Reading a minibinder's interface with a cobalamin adenosyltransferase

The target, cob(I)yrinic acid a,c-diamide adenosyltransferase from Alphaproteobacteria, or possibly one domain of it: MNEPKSLLKARRALAKIGGAEAERQIFLCAISDKQKCCKRAEGEAAWKFLKQRMKELRLVGGKSGREAGRPIIQRTKADCLQVCAHGPIAVVWPDNVWYHSCTPPVLERILQQHLIGGEPVEEFRLYPAEGDTLA

The starting minibinder, 68 residues long: QPSYSYYFNGPITARRFRRMLRKAGYSQKQIDRYVAEMRALYEAQGGVFPESSPADELEEEDDDDDDQ

Structure prediction before any mutation:
């Protein structure tokens, strides 16, 4: 329980991914809970694309990304973000910007324009419905 | 803008985009659709989705994707 080796292992893993230095984190929920997309594999494929592309863009920590002036971005496959329609769904923190339709072209645009460039991609931004206005 | 690095440090090309999509498991029909969507996104911003670059002929470094 007070095992210094496992704690050191965790601290080293966190340092390797730049966890304490990450500027943003993108969470991707790529699993339809109802298989309504008829292509449940599309969400898994979107996640695979995101992982590979962020590595190519040197966003996932590491010395080379810092030397190129790239931000450190964490990415996480979320089991569910409780928004299970019009997916894949993503959210970027700390901005708290939500995205719908996160297919590879949309993800590439989010990576380049928002995560690298700092400007949210408004075309695919998801906003909550106005409850009082709708009522 | 590191778009011309040998190590894939920039805008993706159509050739490379197709390759990554196949690797990720998309069907050819989906790949064609997403490539067309990418072209439309570039055109909307006044640009052109590049078809290829010399870097596309190089294999990726043997980076294991063990960052899962």
């Amino acid at each position: 329980m007070n095992e210094p080796k496992s704690l050191l292992k965790a601290r080293r893993a966190l340092a390797k991914i730049g966890g304490a230095e990450a500027e943003r984190q993108i969470f991707l929920c790529a699993i339809s809970d109802k298989q309504k997309c008829c292509k449940r594999a599309e969400g898994e494929a979107a996640w695979k694309f995101l992982k590979q592309r962020m590595k190519e863009l040197r966003l996932v920590g590491g010395k080379s990304g810092r030397e190129a002036g790239r931000p450190i971005i964490q990415r996480t496959k979320a089991d569910c973000l409780q928004v299970c329609a019009h997916g894949p769904i993503a959210v970027v923190w700390p901005d708290n910007v939500w995205y719908h339709s996160c297919t590879p072209p949309v993800l590439e645009r989010i990576l380049q324009q928002h995560l690298i460039g700092g400007e949210p991609v408004e075309e695919f931004r998801l906003y909550p419905a106005e409850g009082d206005t709708l009522a | 803008q590191p778009s011309y690095s040998y190590y894939f440090n920039g805008p993706i090309t159509a050739r490379r985009f197709r390759r990554m999509l196949r690797k990720a498991g998309y069907s050819q029909k989906q790949i064609d659709r997403y490539v067309a969507e990418m072209r439309a996104l570039y055109e909307a911003q006044g640009g052109v989705f590049p078809e290829s670059s010399p870097a596309d002929e190089l294999e990726e470094e043997d980076d294991d994707d063990d960052d899962q």

The site is mostly helical. The target offers nonpolar surface at A45, F49, P104 and P105, alongside charged residues such as R53, E56, R70, E108 and R109. The binder meets it with two helices and neighbouring loops. The structures and binding effects below, however plausible, are computed rather than measured.

Each mutant is made from, and compared with, the best design so far, called the working design. Replacements are always in the binder, and the partners they contact are the target's.

Problem. What verdict would you give G10→Y with M20→L?

Solution. Favourable; predicted binding goes up. In a loop, Y10 keeps glycine's backbone hydrogen bond to R53, adds one to Q112, and lays its ring against L57, R70 and I116. In the first helix, L20 retains methionine's contacts with F49, Q52 and E56 but loses R53. The pose shifts. The added ring plausibly helps by covering more surface, though neither replacement is tested alone. Both enter the working design.

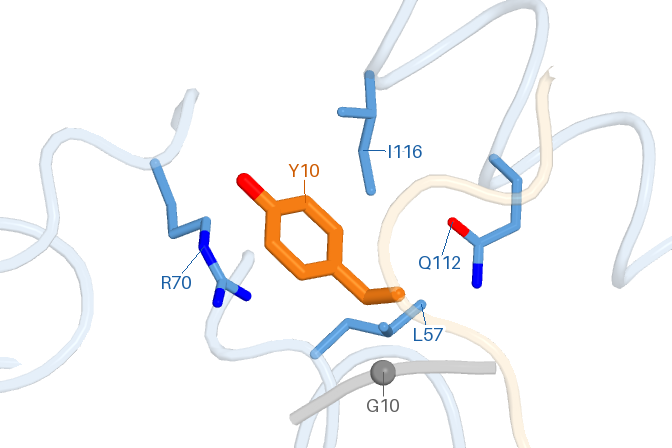
G10→Y beside L57, R70, Q112 and I116, with the old side chain gray, the new one orange and target residues blue. Dashes in these pictures mark polar contacts in a single prediction; a bond that most other predictions lack is treated as absent in the text.

Problem. Evaluate F17→N with Y34→H against the working design.

Solution. The mutant is predicted to underperform badly. F17, in the first helix, rests on F49, P104 and P105, whereas N17 reaches only E108. In the second helix, H34 keeps P105 and gains E108 but gives up tyrosine's T103 and P104. Smaller, more polar side chains probably cover this nonpolar patch poorly.

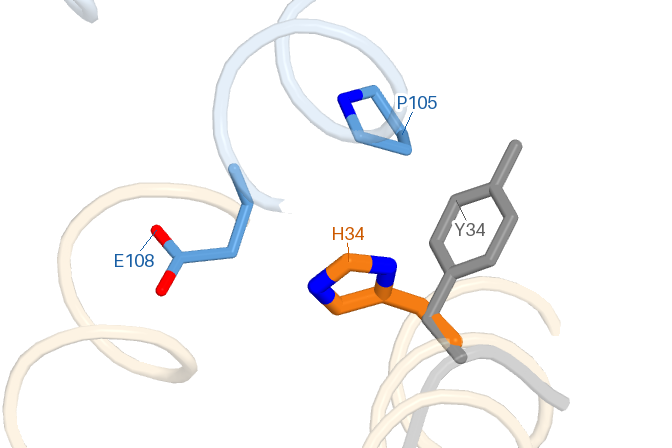
Y34→H near P105 and E108, with the old binder laid onto the new pose.

Problem. True or false: Y10→F with M38→K makes a weaker binder.

Solution. True, it is predicted to be far weaker. No reliable pose emerges, so contacts cannot explain the loss. M38, in the second helix, normally lies against P105, where a charge may be unwelcome, but position 10 also loses its hydroxyl.

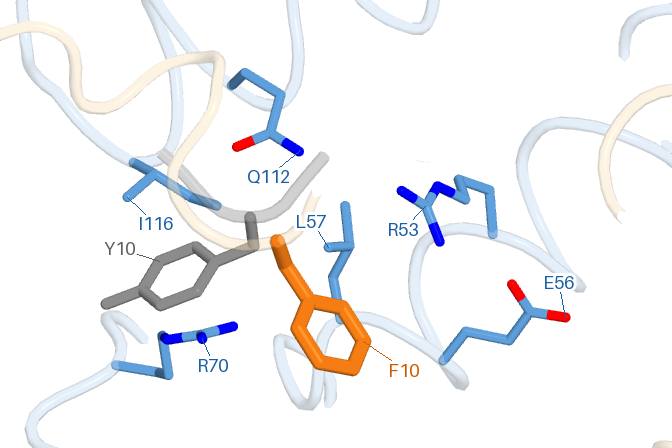
Y10→F with target residues R53, E56, L57, R70, Q112 and I116.

Problem. True or false: E61→Y with D65→W boosts affinity.

Solution. False; computed affinity stays level. Neither original residue in the acidic tail holds the target steadily, nor does Y61. W65 reaches K55 without evident benefit, and the working design stands.

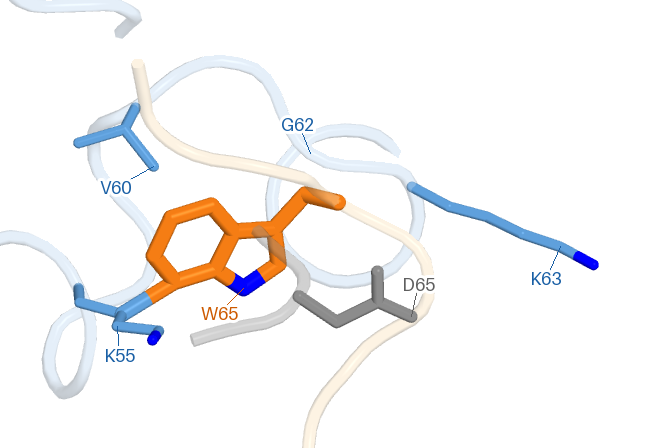
D65→W near K55, V60, G62 and K63, with the old binder laid onto the new pose.

Problem. Tighter or looser after P11→W with F17→V?

Solution. Looser, by prediction. Loop residue 11 only grazes the target as either proline or tryptophan. Valine seems too short to replace the ring at 17 and makes no lasting contact. The binder's Y10 also loses both backbone hydrogen bonds.

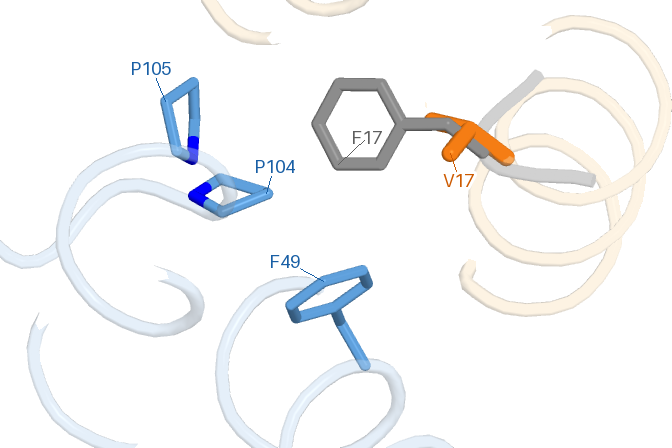
F17→V beside the target's F49, P104 and P105.

Problem. What is your verdict on F17→L with D63→N?

Solution. Unfavourable; modelled binding goes down. L17 keeps F49 but misses both prolines, while tail residue 63 has no steady partner before or after. Hydrophobicity alone appears insufficient at 17, where a broad ring can span all three residues.

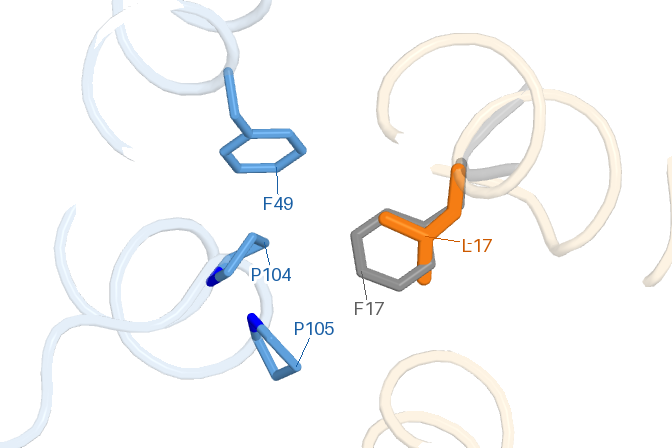
F17→L beside the target's F49, P104 and P105.

Problem. How does A24→W with D66→E compare with the working design?

Solution. It is predicted to underperform. A24, in the first helix, sits against A45 and F49. Tryptophan trades A45 for K48 and Q52, the pose shifts, and the binder's Y10 loses R70, Q112 and I116. Residue 66 stays unengaged. Bulk at 24 may pry the binder out of position.

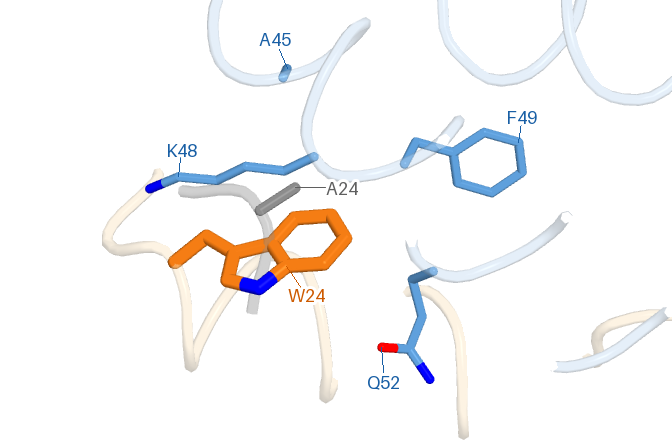
A24→W among the target's A45, K48, F49 and Q52.

Problem. True or false: Y10→F with Y26→R weakens binding.

Solution. True, predicted binding weakens. F10 keeps the backbone bond to R53 but loses Q112 and exchanges its packing partners for E56. Y26, in the loop between the helices, touches A45 and P104 and hydrogen-bonds to the backbone of A46. Arginine keeps A45 but otherwise turns to A41. Either replacement could be responsible.

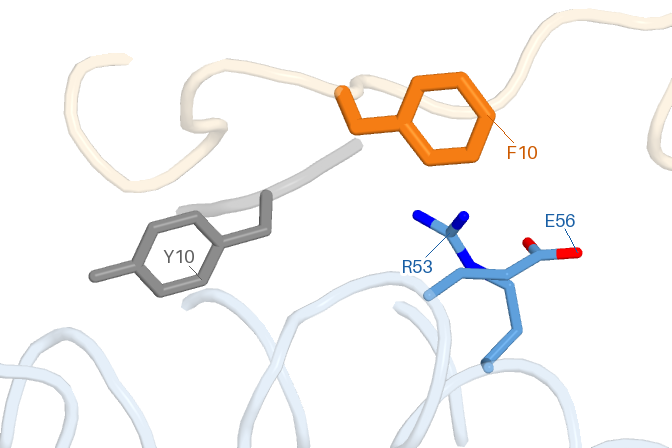
Y10→F near R53 and E56, with the old binder laid onto the new pose.

Problem. True or false: F8→L with A24→N raises affinity.

Solution. False; expected affinity falls sharply. Loop residue F8 lies against R109, a contact leucine cannot hold. N24 leaves A45 and F49 for K48. An aromatic face suits arginine's flat, charged group, and a methyl suits a snug nonpolar spot, so both losses may matter.

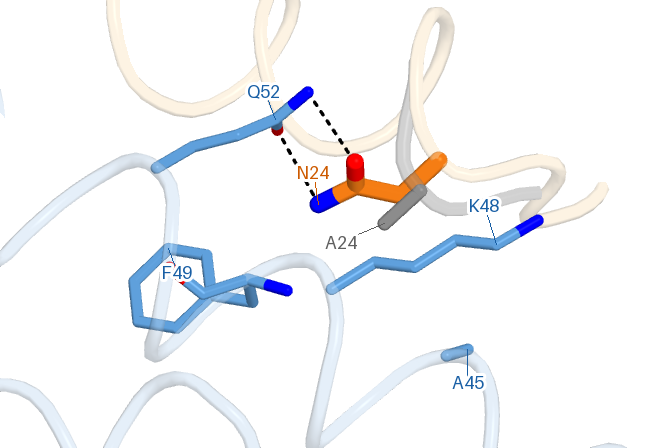
A24→N among the target's A45, K48, F49 and Q52.

Problem. Tighter or looser after N9→D with I12→R?

Solution. The prediction is looser. D9 swaps a backbone bond to Q112 for one to R53 and forms a salt bridge with R70. Further along the loop, R12 loses isoleucine's contact with R53, perhaps through charge repulsion. The pose shifts, and the binder's Y10 lets go of R53, L57 and R70.

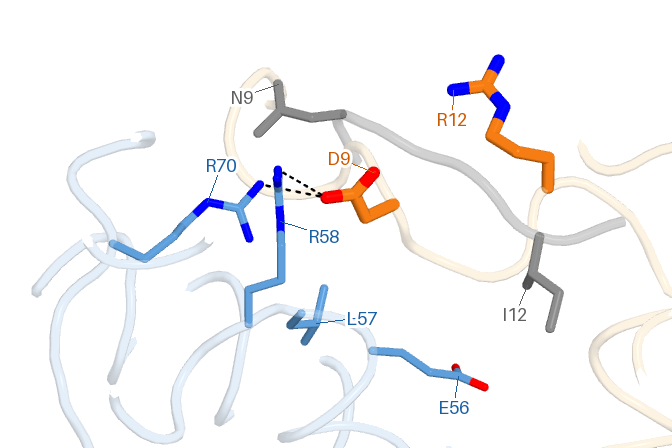
N9→D and I12→R near E56, L57, R58 and R70, with the old binder laid onto the new pose.

Problem. What verdict does Y10→E with Y26→H deserve?

Solution. Strongly unfavourable; predicted binding drops steeply. E10 forms salt bridges with R58 and R70 but sheds the ring's packing and the bond to Q112. H26 retains only A45, and the binder's L21 and A24 leave F49. Exposed charge pairs, competing with water, seem poor compensation for lost packing.

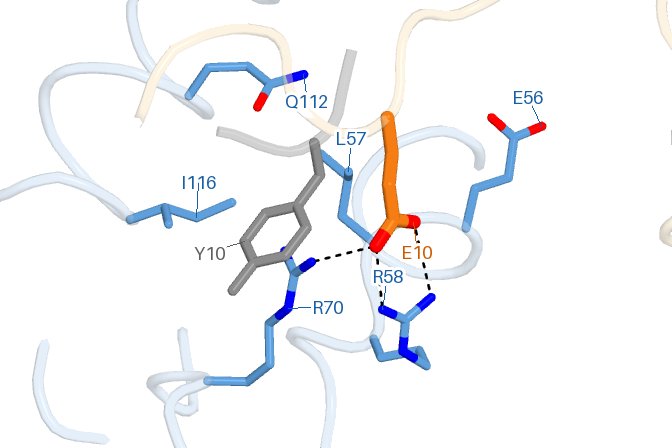
Y10→E with target residues E56, L57, R58, R70, Q112 and I116.

Problem. Evaluate Y26→N with Q68→R against the working design.

Solution. It is expected to match it, and is not kept. N26 abandons A45, A46 and P104 to touch A41 and hydrogen-bond to its backbone. Terminal residue 68 remains free. In the shifted pose, new contacts, including one from the binder's M38 to F49, may offset the losses. Tyrosine therefore seems dispensable at 26.

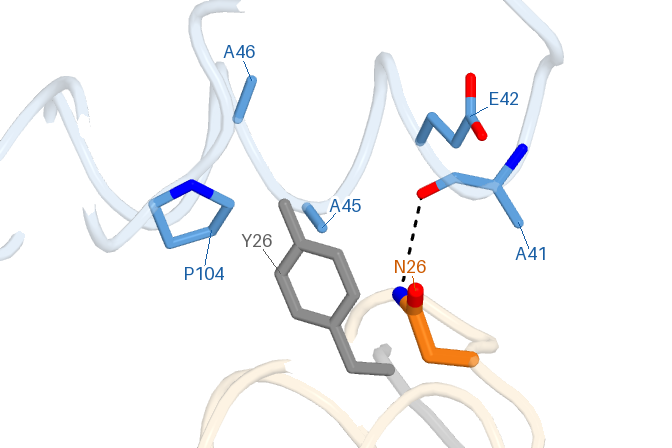
Y26→N with target residues A41, E42, A45, A46 and P104.

Problem. True or false: F8→Q with L21→Y gives a weaker binder.

Solution. True, much weaker in the model. Q8 loses R109. In the first helix, Y21 keeps leucine's partners, F49 and P104, but the pose shifts. Losing the ring at 8 again accompanies a large decline, although crowding at 21 could contribute.

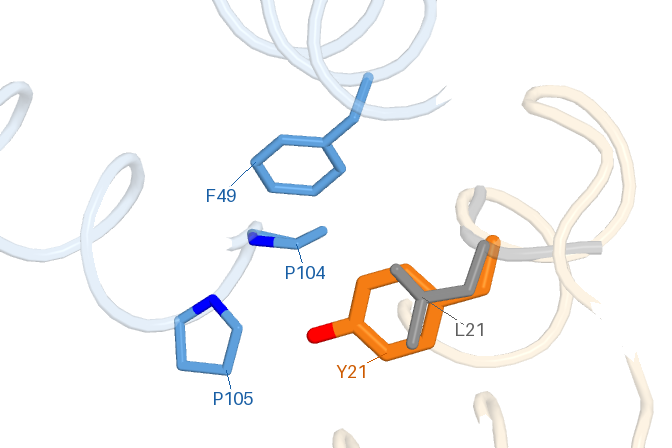
L21→Y beside the target's F49, P104 and P105.

Problem. True or false: N9→P with L41→M boosts affinity.

Solution. True, predicted affinity goes up. P9 packs against Q112 where asparagine made a backbone bond, and may stiffen the loop. In the second helix, flexible M41 leaves leucine's partner R109 for the nonpolar P105, V106 and F124. The binder's Y10 loses L57, but the pair is carried forward into the working design.

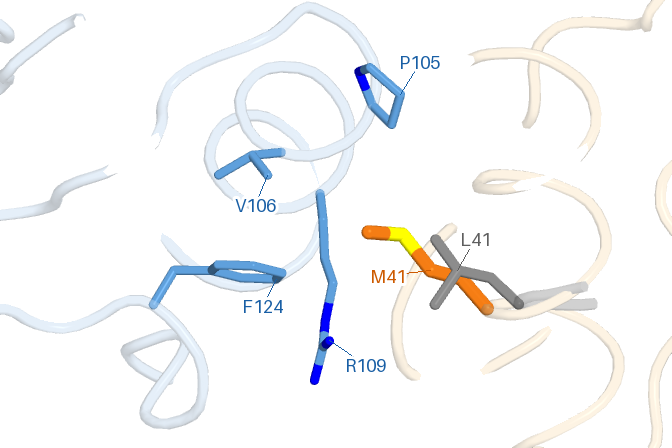
L41→M among the target's P105, V106, R109 and F124.

Problem. Tighter or looser after A55→E with E59→L?

Solution. Neither, really, as modelled. Both tail positions lack steady partners before and after, so the working design stands.

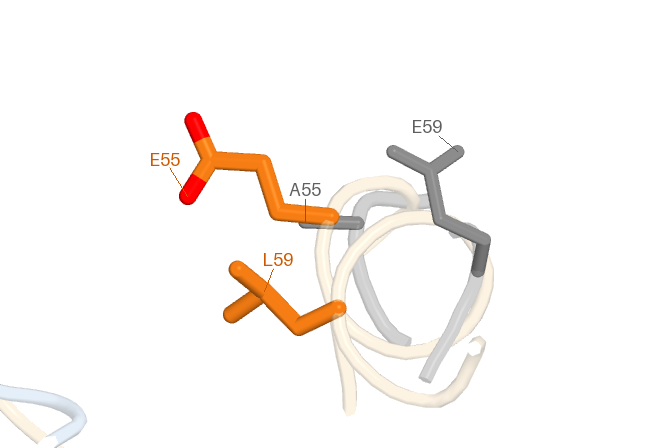
A55→E and E59→L, with the old binder laid onto the new pose and no target residue close enough to draw.

Problem. What verdict would you give R16→E with M41→L?

Solution. Neutral; predicted binding is flat. In the first helix, E16 turns a salt bridge with E56 into a meeting of like charges, but the binder's R19 takes over the bridge, probably cushioning the change. L41 returns to R109, which cautions against crediting methionine alone for the earlier gain. The mutant is not kept.

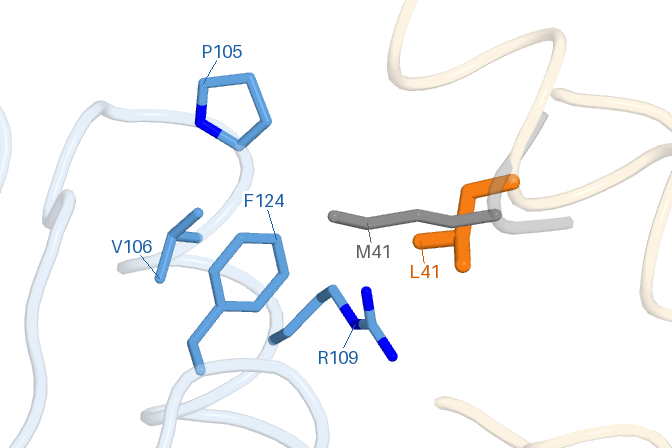
M41→L among the target's P105, V106, R109 and F124.

The best design overall carries N9→P, G10→Y, M20→L and L41→M. It has a confidently modelled interface and is predicted to bind far better than the start.

Its sequence is: QPSYSYYFPYPITARRFRRLLRKAGYSQKQIDRYVAEMRAMYEAQGGVFPESSPADELEEEDDDDDDQ

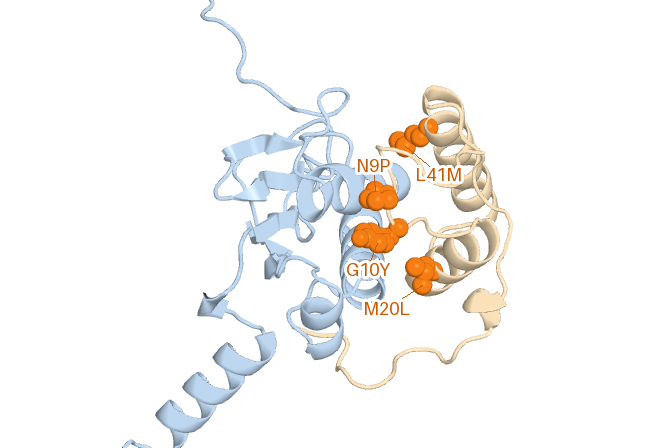
The final complex, with the target pale blue, the binder pale orange and side chains that differ from the start as orange spheres.

What does this target want? Since replacements come in pairs, single-position lessons are inferences. The predictions favour a nonpolar core over the target's F49, P104 and P105: phenylalanine at binder position 17, leucines at 20 and 21, a small alanine at 24, tyrosine at 34 and methionine at 38, with methionine or leucine at 41. In the binder's loop, they favour an aromatic ring at 8 against R109, proline at 9 against Q112, tyrosine at 10 against R70 and I116, and isoleucine at 12 against R53. A positive residue at 16 or 19 can pair with E56, position 26 allows some latitude, and the tail replacements offer no evident gain. The predictions argue against shrinking the rings at 8 and 17, enlarging 24, putting charge on the proline patch, or trading packing for salt bridges.